Designing a minibinder for translation initiation factor IF-3

The target is bacterial translation initiation factor IF-3, with the sequence: MAKGFKTKEAEVRINQRIKAREVRLISEAGEQLGVVPIREALTMSEEKGVDLVEIAPNANPPVCRLMDYGKYKYELKKQANAKRQKTQTIKELKFRPNIGDHDLDVKIGRIREFLEDDNKTKIRIFFRGREIVHPELGRVLANRIIERVADIGGIDMPPKLEGKNLIMVISPKKSAQAGRENAKTEG

The starting binder, our first template, has the sequence: SFAAAADEIYVQMVLVIWAYLDELIRIGNEYGGDESEDRREEAAEQKFERQMAELARQFAREIRKAAQ

Predicted complex (target, then binder):
Amino acid sequence: MAKGFKTKEAEVRINQRIKAREVRLISEAGEQLGVVPIREALTMSEEKGVDLVEIAPNANPPVCRLMDYGKYKYELKKQANAKRQKTQTIKELKFRPNIGDHDLDVKIGRIREFLEDDNKTKIRIFFRGREIVHPELGRVLANRIIERVADIGGIDMPPKLEGKNLIMVISPKKSAQAGRENAKTEG
Amino acid sequence: SFAAAADEIYVQMVLVIWAYLDELIRIGNEYGGDESEDRREEAAEQKFERQMAELARQFAREIRKAAQ
């Protein structure tokens, strides 16, 4: 099991890398098959077309499981990526269409902080009273915000007028694009 | 002996951890991130926590037996 070390992660031993002479063997479904010699366990893994995986190296004897380890690692990575996206939160900031330049600068800084922390940012431009007669002022502001954060954010939901609110959502341009260390080959 | 009992409890903890990970993978593959997935993941986590707590209690009992 990975322990979240910075650079060192113990590799799980599989197949011929297992050093024990005897192992407690677990079927893929989790049934305990008993303590067997390593050679017999390897024969069973070959017969079933799976790997022999040392899941508890510190047990005596070590515990090994019959399983397709490559598929398991793939599924685990796929789940971790999906959970990361699911745990992203949406931070919300409210604006008035007539916001002053100083206050806008401050709120742009907040948007940048949220995006750098890998959060989606919901922008709500709230019209009050007669302001709704001129929704274009909100769209001008929205475009300015988009331009000011374009280097680290992209439009997830374009500006849309909902009642007295112009709402848009900006998503982080994953570290995969700008300034990223582990950029996906998105370019 | 205590050493044998402790080893068995360790093995059971490892098996519970791997079964939980298997269940999470299965849930993620079947439900694709909707509300049903969240409820099923919570249920799996609760079951995992109960099983680990039970094993911790078994370990405590083995410690007490060894101290007699």

All structures and binding effects described here are computed predictions, with no laboratory measurement behind them.

Round 1. The mutation is Y10W, in the binder's first helix, where the tyrosine lies against target A56, N58 and A59. The predicted effect on binding is negative. Tryptophan keeps only the contact with A59, which suggests that the larger ring fits this stretch of the target less well. We keep the template.

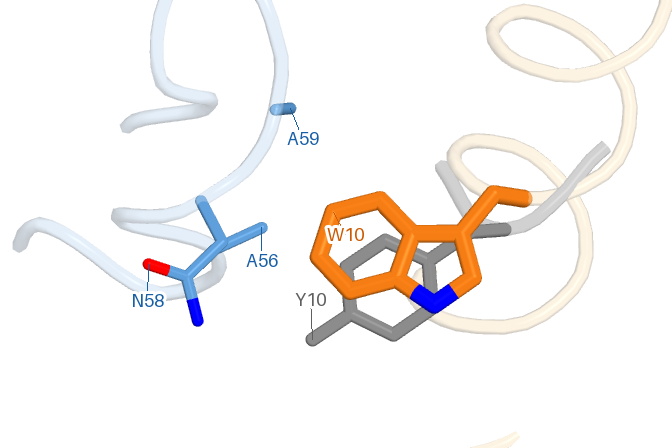
Y10W beside target A56, N58 and A59, with the old side chain in gray, the new one in orange and target residues in blue. Only one of the repeated predictions is pictured each time, with dashes for its possible hydrogen bonds; a bond that most other predictions lack is treated as absent in the text.

Round 2. In L24Y/R57E, binder L24 in helix 1 only grazes target Q79, while binder R57 in helix 2 makes no lasting contact. In silico, the pair should raise affinity. Y24 now rests against Q79, and E57 stays off the interface. The tyrosine's longer reach may help, but so may the charge reversal, and this round cannot separate them. Both mutations enter the template.

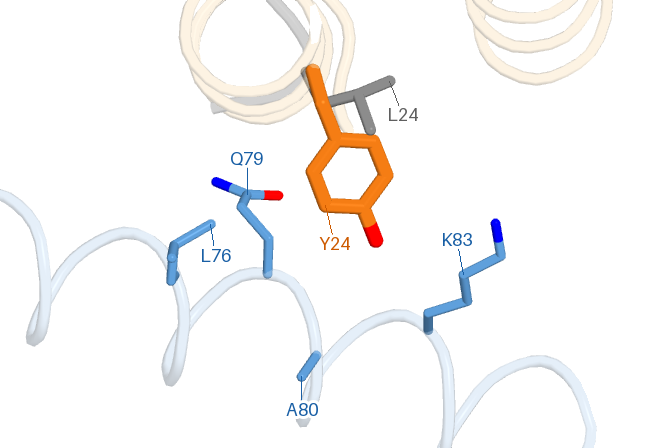
L24Y with target L76, Q79, A80 and K83.

Round 3. D22P replaces a helix 1 aspartate that forms a salt bridge with target R65. Versus the template, the variant is predicted to be a much weaker binder, and no reliable bound arrangement emerges. Proline lacks a backbone NH and tends to kink a helix, so the likely damage goes beyond the lost charge pair. The mutation is dropped.

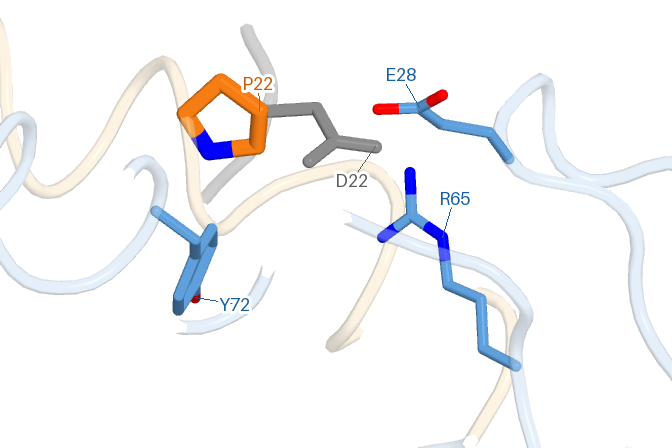
D22P, laid onto the earlier design's pose, with target E28, R65 and Y72.

Round 4. L21R/D34E changes a helix 1 leucine that touches target Y72 and a binder loop residue with no stable partner. Afterward, the binder is expected to show roughly the template's affinity. R21 still lies against Y72, probably using the hydrocarbon part of its side chain much as leucine does. E34 finds no partner, and binder Y24 adds a contact with target K83. The template stands.

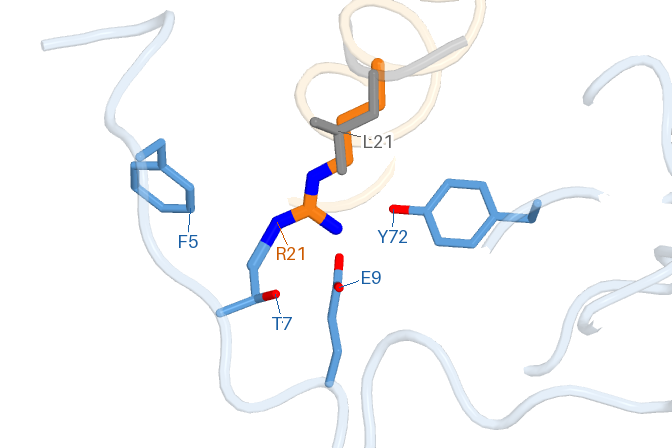
L21R with target F5, T7, E9 and Y72.

Round 5. Consider V11A/D38S/E41D. Binder V11 in helix 1 sits against target R24 and V63, while D38 and E41 in helix 2 form salt bridges with target K86 and K83, respectively. Once these mutations are in, predicted affinity is lower. A11 hardly reaches the valine's partners, both bridges disappear, and binder D7 loses its hydrogen bond to the backbone of target N60. Binder D34 pairs with K86 instead, and binder R40 hydrogen-bonds to target Q79, apparently without making up the loss. Any of the shortened side chains could contribute, and none is kept.

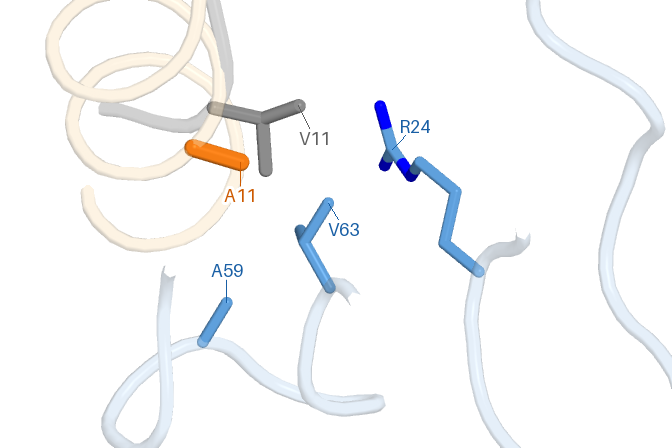
V11A with target R24, A59 and V63.

Round 6. D7N acts early in helix 1, where the aspartate touches target A59 and hydrogen-bonds to the backbone of target N60. The binder bearing D7N is modelled to engage the target more tightly than the template does. N7 keeps the hydrogen bond and now leans on N60, the binder shifts, and its L15 gains a contact with target Q32. A neutral amide may suit this loop because it can both donate and accept hydrogen bonds and is easier to strip of water than a carboxylate. D7N joins the template.

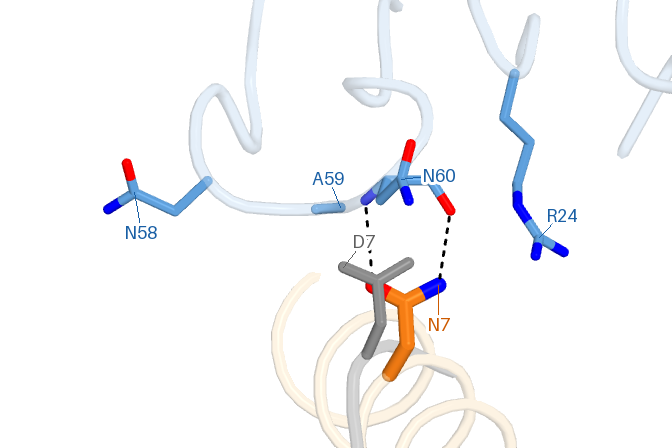
D7N with target R24, N58, A59 and N60.

Round 7. E45R reverses a charge in helix 2, at a position with no persistent target contact. The computed effect on binding is about neutral. Although the binder moves, the arginine finds no partner either, which probably explains the indifference. We retain E45.

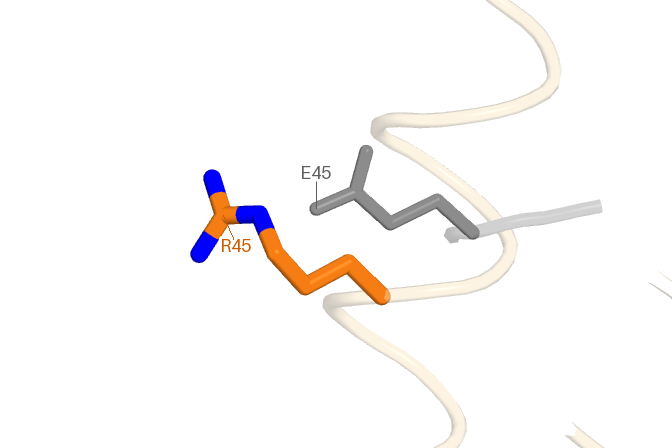
E45R, with no target residue near enough to be drawn.

Round 8. L15Q/I25F/E41Y alters three contacts. In helix 1, L15 touches target I26 and Q32, and I25 nestles against target Y72, E75 and L76; in helix 2, E41 pairs with target K83. In silico, the combination should lower affinity sharply, and the binder cannot be placed with confidence. Glutamine may be too polar beside I26, or phenylalanine too bulky for the isoleucine's site, but we cannot single out a cause. All three are discarded.

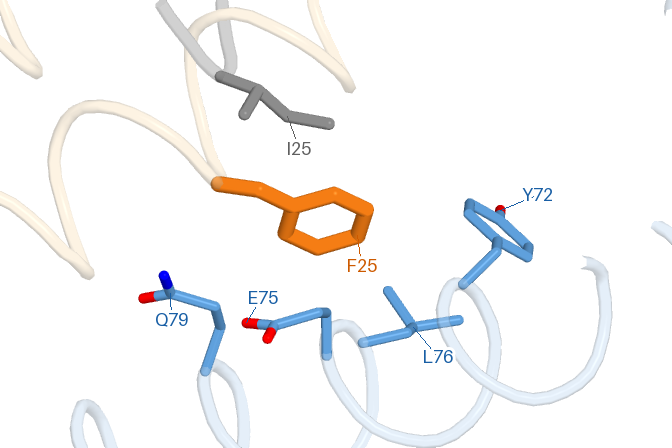
I25F with target Y72, E75, L76 and Q79.

Round 9. I25A changes only the binder isoleucine that meets Y72, E75 and L76 on the target's helix. Versus the template, this variant is predicted to bind far more weakly. Alanine merely brushes target Q79, the binder shifts, and its N29 loses hydrogen bonds to target E75 and Q79. We infer that isoleucine fills a hydrophobic site and thereby holds the nearby polar contacts in register. I25 stays.

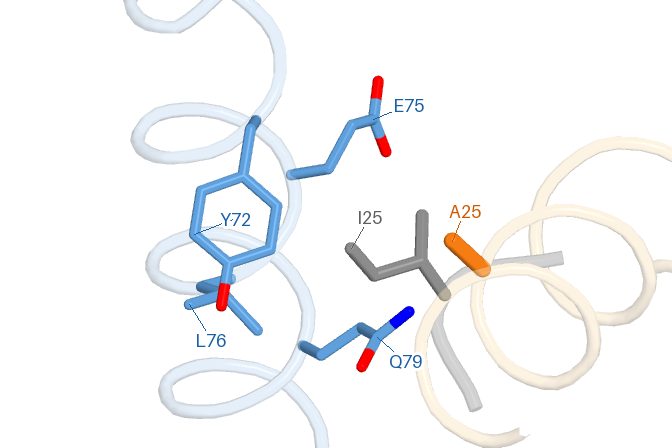
I25A with target Y72, E75, L76 and Q79.

Round 10. In W18Y/D22L/E37Y, helix 1 residue W18 contacts target I55, M67 and Y72, and D22 pairs with target R65; E37 in helix 2 just skims target K86. After these mutations, the binder is expected to show a gain in affinity. In a shifted pose, Y18 keeps I55 and Y72 but loses M67, L22 trades the salt bridge for contact with Y72, and Y37 remains marginal. More nonpolar surface around Y72 is a plausible reason, though no mutation can take the credit alone. The salt bridge is evidently dispensable here, which fits helix distortion as the problem in round 3. All three are carried forward.

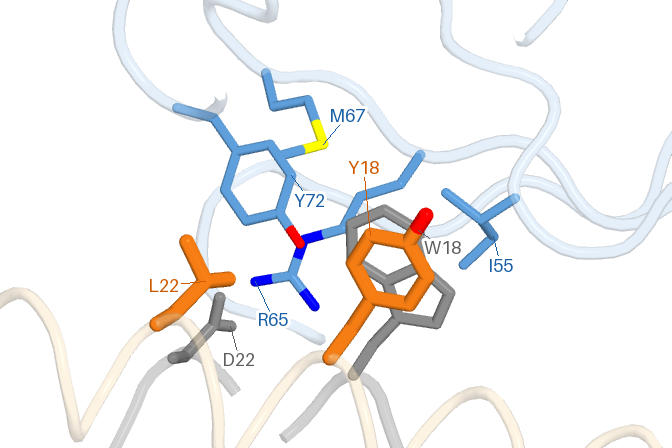
W18Y/D22L with target I55, R65, M67 and Y72.

Round 11. E41L replaces the helix 2 glutamate that pairs with target K83. Once it is in the sequence, predicted affinity is essentially unchanged. Leucine makes no regular contact, so the bridge seems to be worth little, perhaps because water competes for both charges. This hints that the losses in rounds 5 and 8 arise mainly at other positions. The template keeps E41.

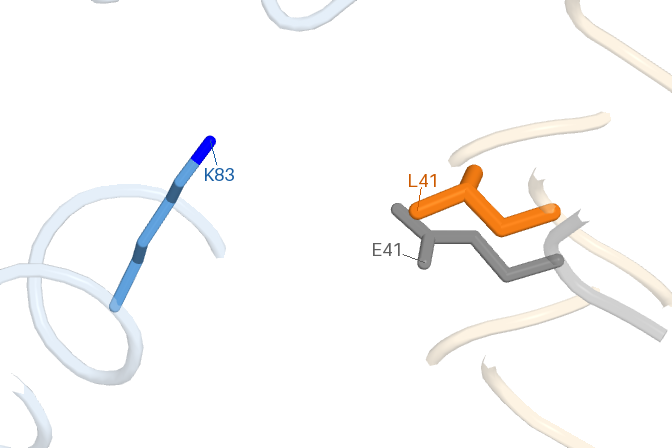
E41L with target K83.

Round 12. Y24T changes the helix 1 tyrosine, which at this stage lies against target L76 and Q79. The binder bearing it is modelled to engage the target about as tightly as the template does. The pose adjusts and threonine hydrogen-bonds to Q79, possibly offsetting the lost ring contacts. An aromatic residue therefore seems optional here, but Y24 remains in the template.

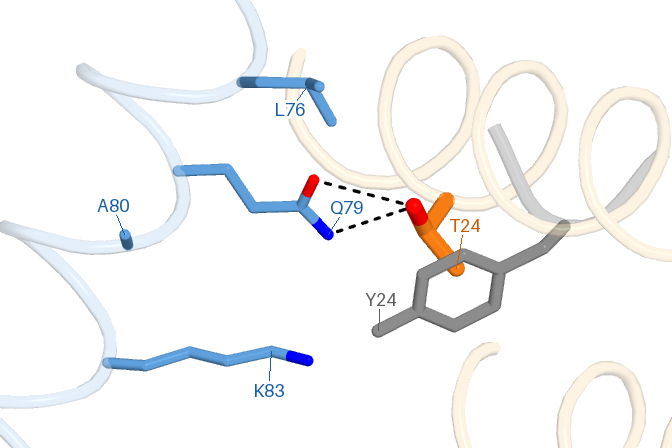
Y24T with target L76, Q79, A80 and K83.

Round 13. E8I replaces the helix 1 glutamate that forms a salt bridge with target R24. The predicted effect on binding is negative. Isoleucine finds no steady partner, the binder moves, and its V11 also loses touch with R24. Unlike the bridge in round 11, this one appears to matter, perhaps because it holds the arginine against the valine. We keep E8.

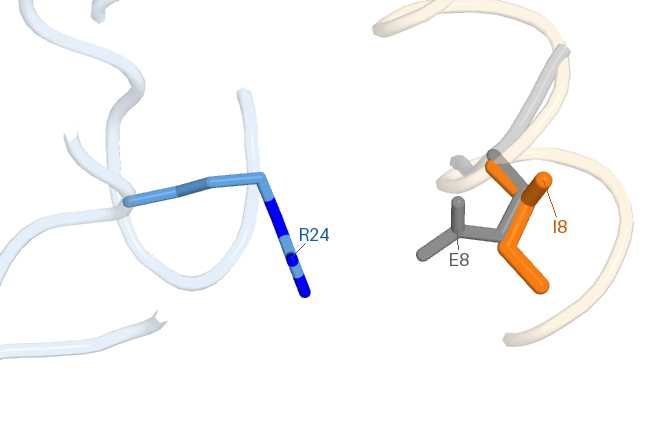
E8I with target R24.

Round 14. V14T concerns a helix 1 valine resting on target I55 and A56. In silico, it should not appreciably alter affinity. Threonine has nearly the same branched shape and keeps both contacts, so shape may count for more here than strict hydrophobicity. V14 is retained.

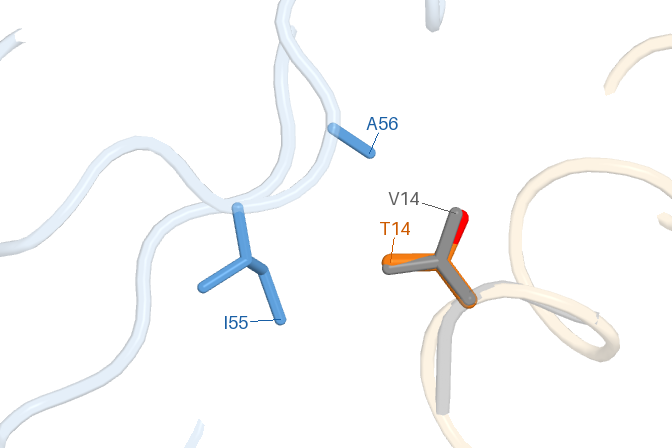
V14T, with the old binder laid onto the new pose, beside target I55 and A56.

Round 15. V11W/I25K changes two helix 1 residues: V11, against target R24 and V63, and I25, against target Y72, E75 and L76. Versus the template, the variant is predicted to be a far weaker binder, with no trustworthy pose. Tryptophan may overfill the valine's site, and lysine brings charge to a site that seems to need hydrophobic filling. Either could be responsible, and neither is kept.

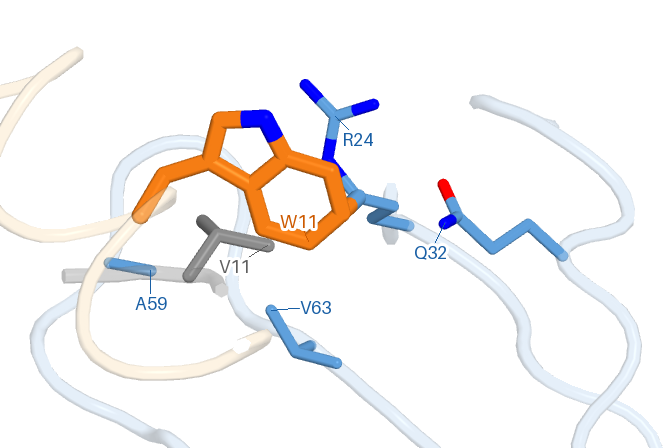
V11W with target R24, Q32, A59 and V63.

The best design is the template from round 10, carrying D7N/W18Y/D22L/L24Y/E37Y/R57E. It is predicted to bind far better than the starting design, with a confidently modelled interface.

Its sequence is: SFAAAANEIYVQMVLVIYAYLLEYIRIGNEYGGDESYDRREEAAEQKFERQMAELAEQFAREIRKAAQ

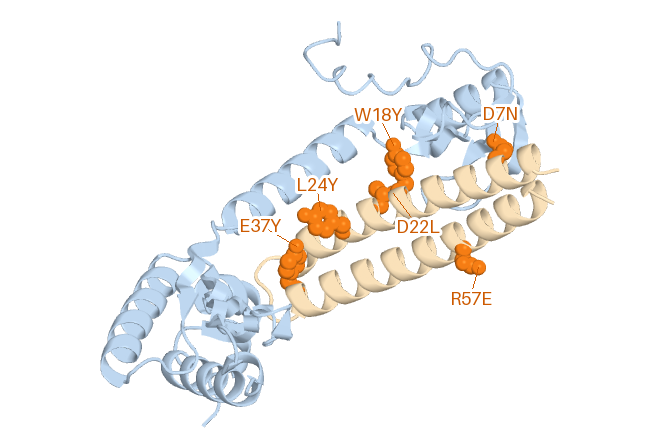
The final complex, with the target in pale blue, the binder in pale orange and side chains that differ from the start as orange spheres.

For this target, the predictions favor an unbroken first helix that carries nearly the whole interface. At one end, they favor a neutral amide at binder position 7 for target N60, an acid at 8 for target R24, and tyrosine over tryptophan at 10. Compact branched side chains appear to suit binder positions 11 and 14, facing target V63 and I55, with L15 covering target I26. Farther along, binder Y18, L21, L22 and I25 gather around target Y72. Isoleucine at 25 is the clearest preference, while binder N29 adds a hydrogen bond to target E75.

The predictions leave room for variation at binder positions 14, 21 and 24, and at 41 and 45 in helix 2. They argue against proline within the binding helix, removing the acid at 8 and shrinking the side chain at 25. With less certainty, since these mutations appear only in combinations, they also disfavor shrinking or enlarging position 11, making 15 polar, and placing an aromatic or charged residue at 25.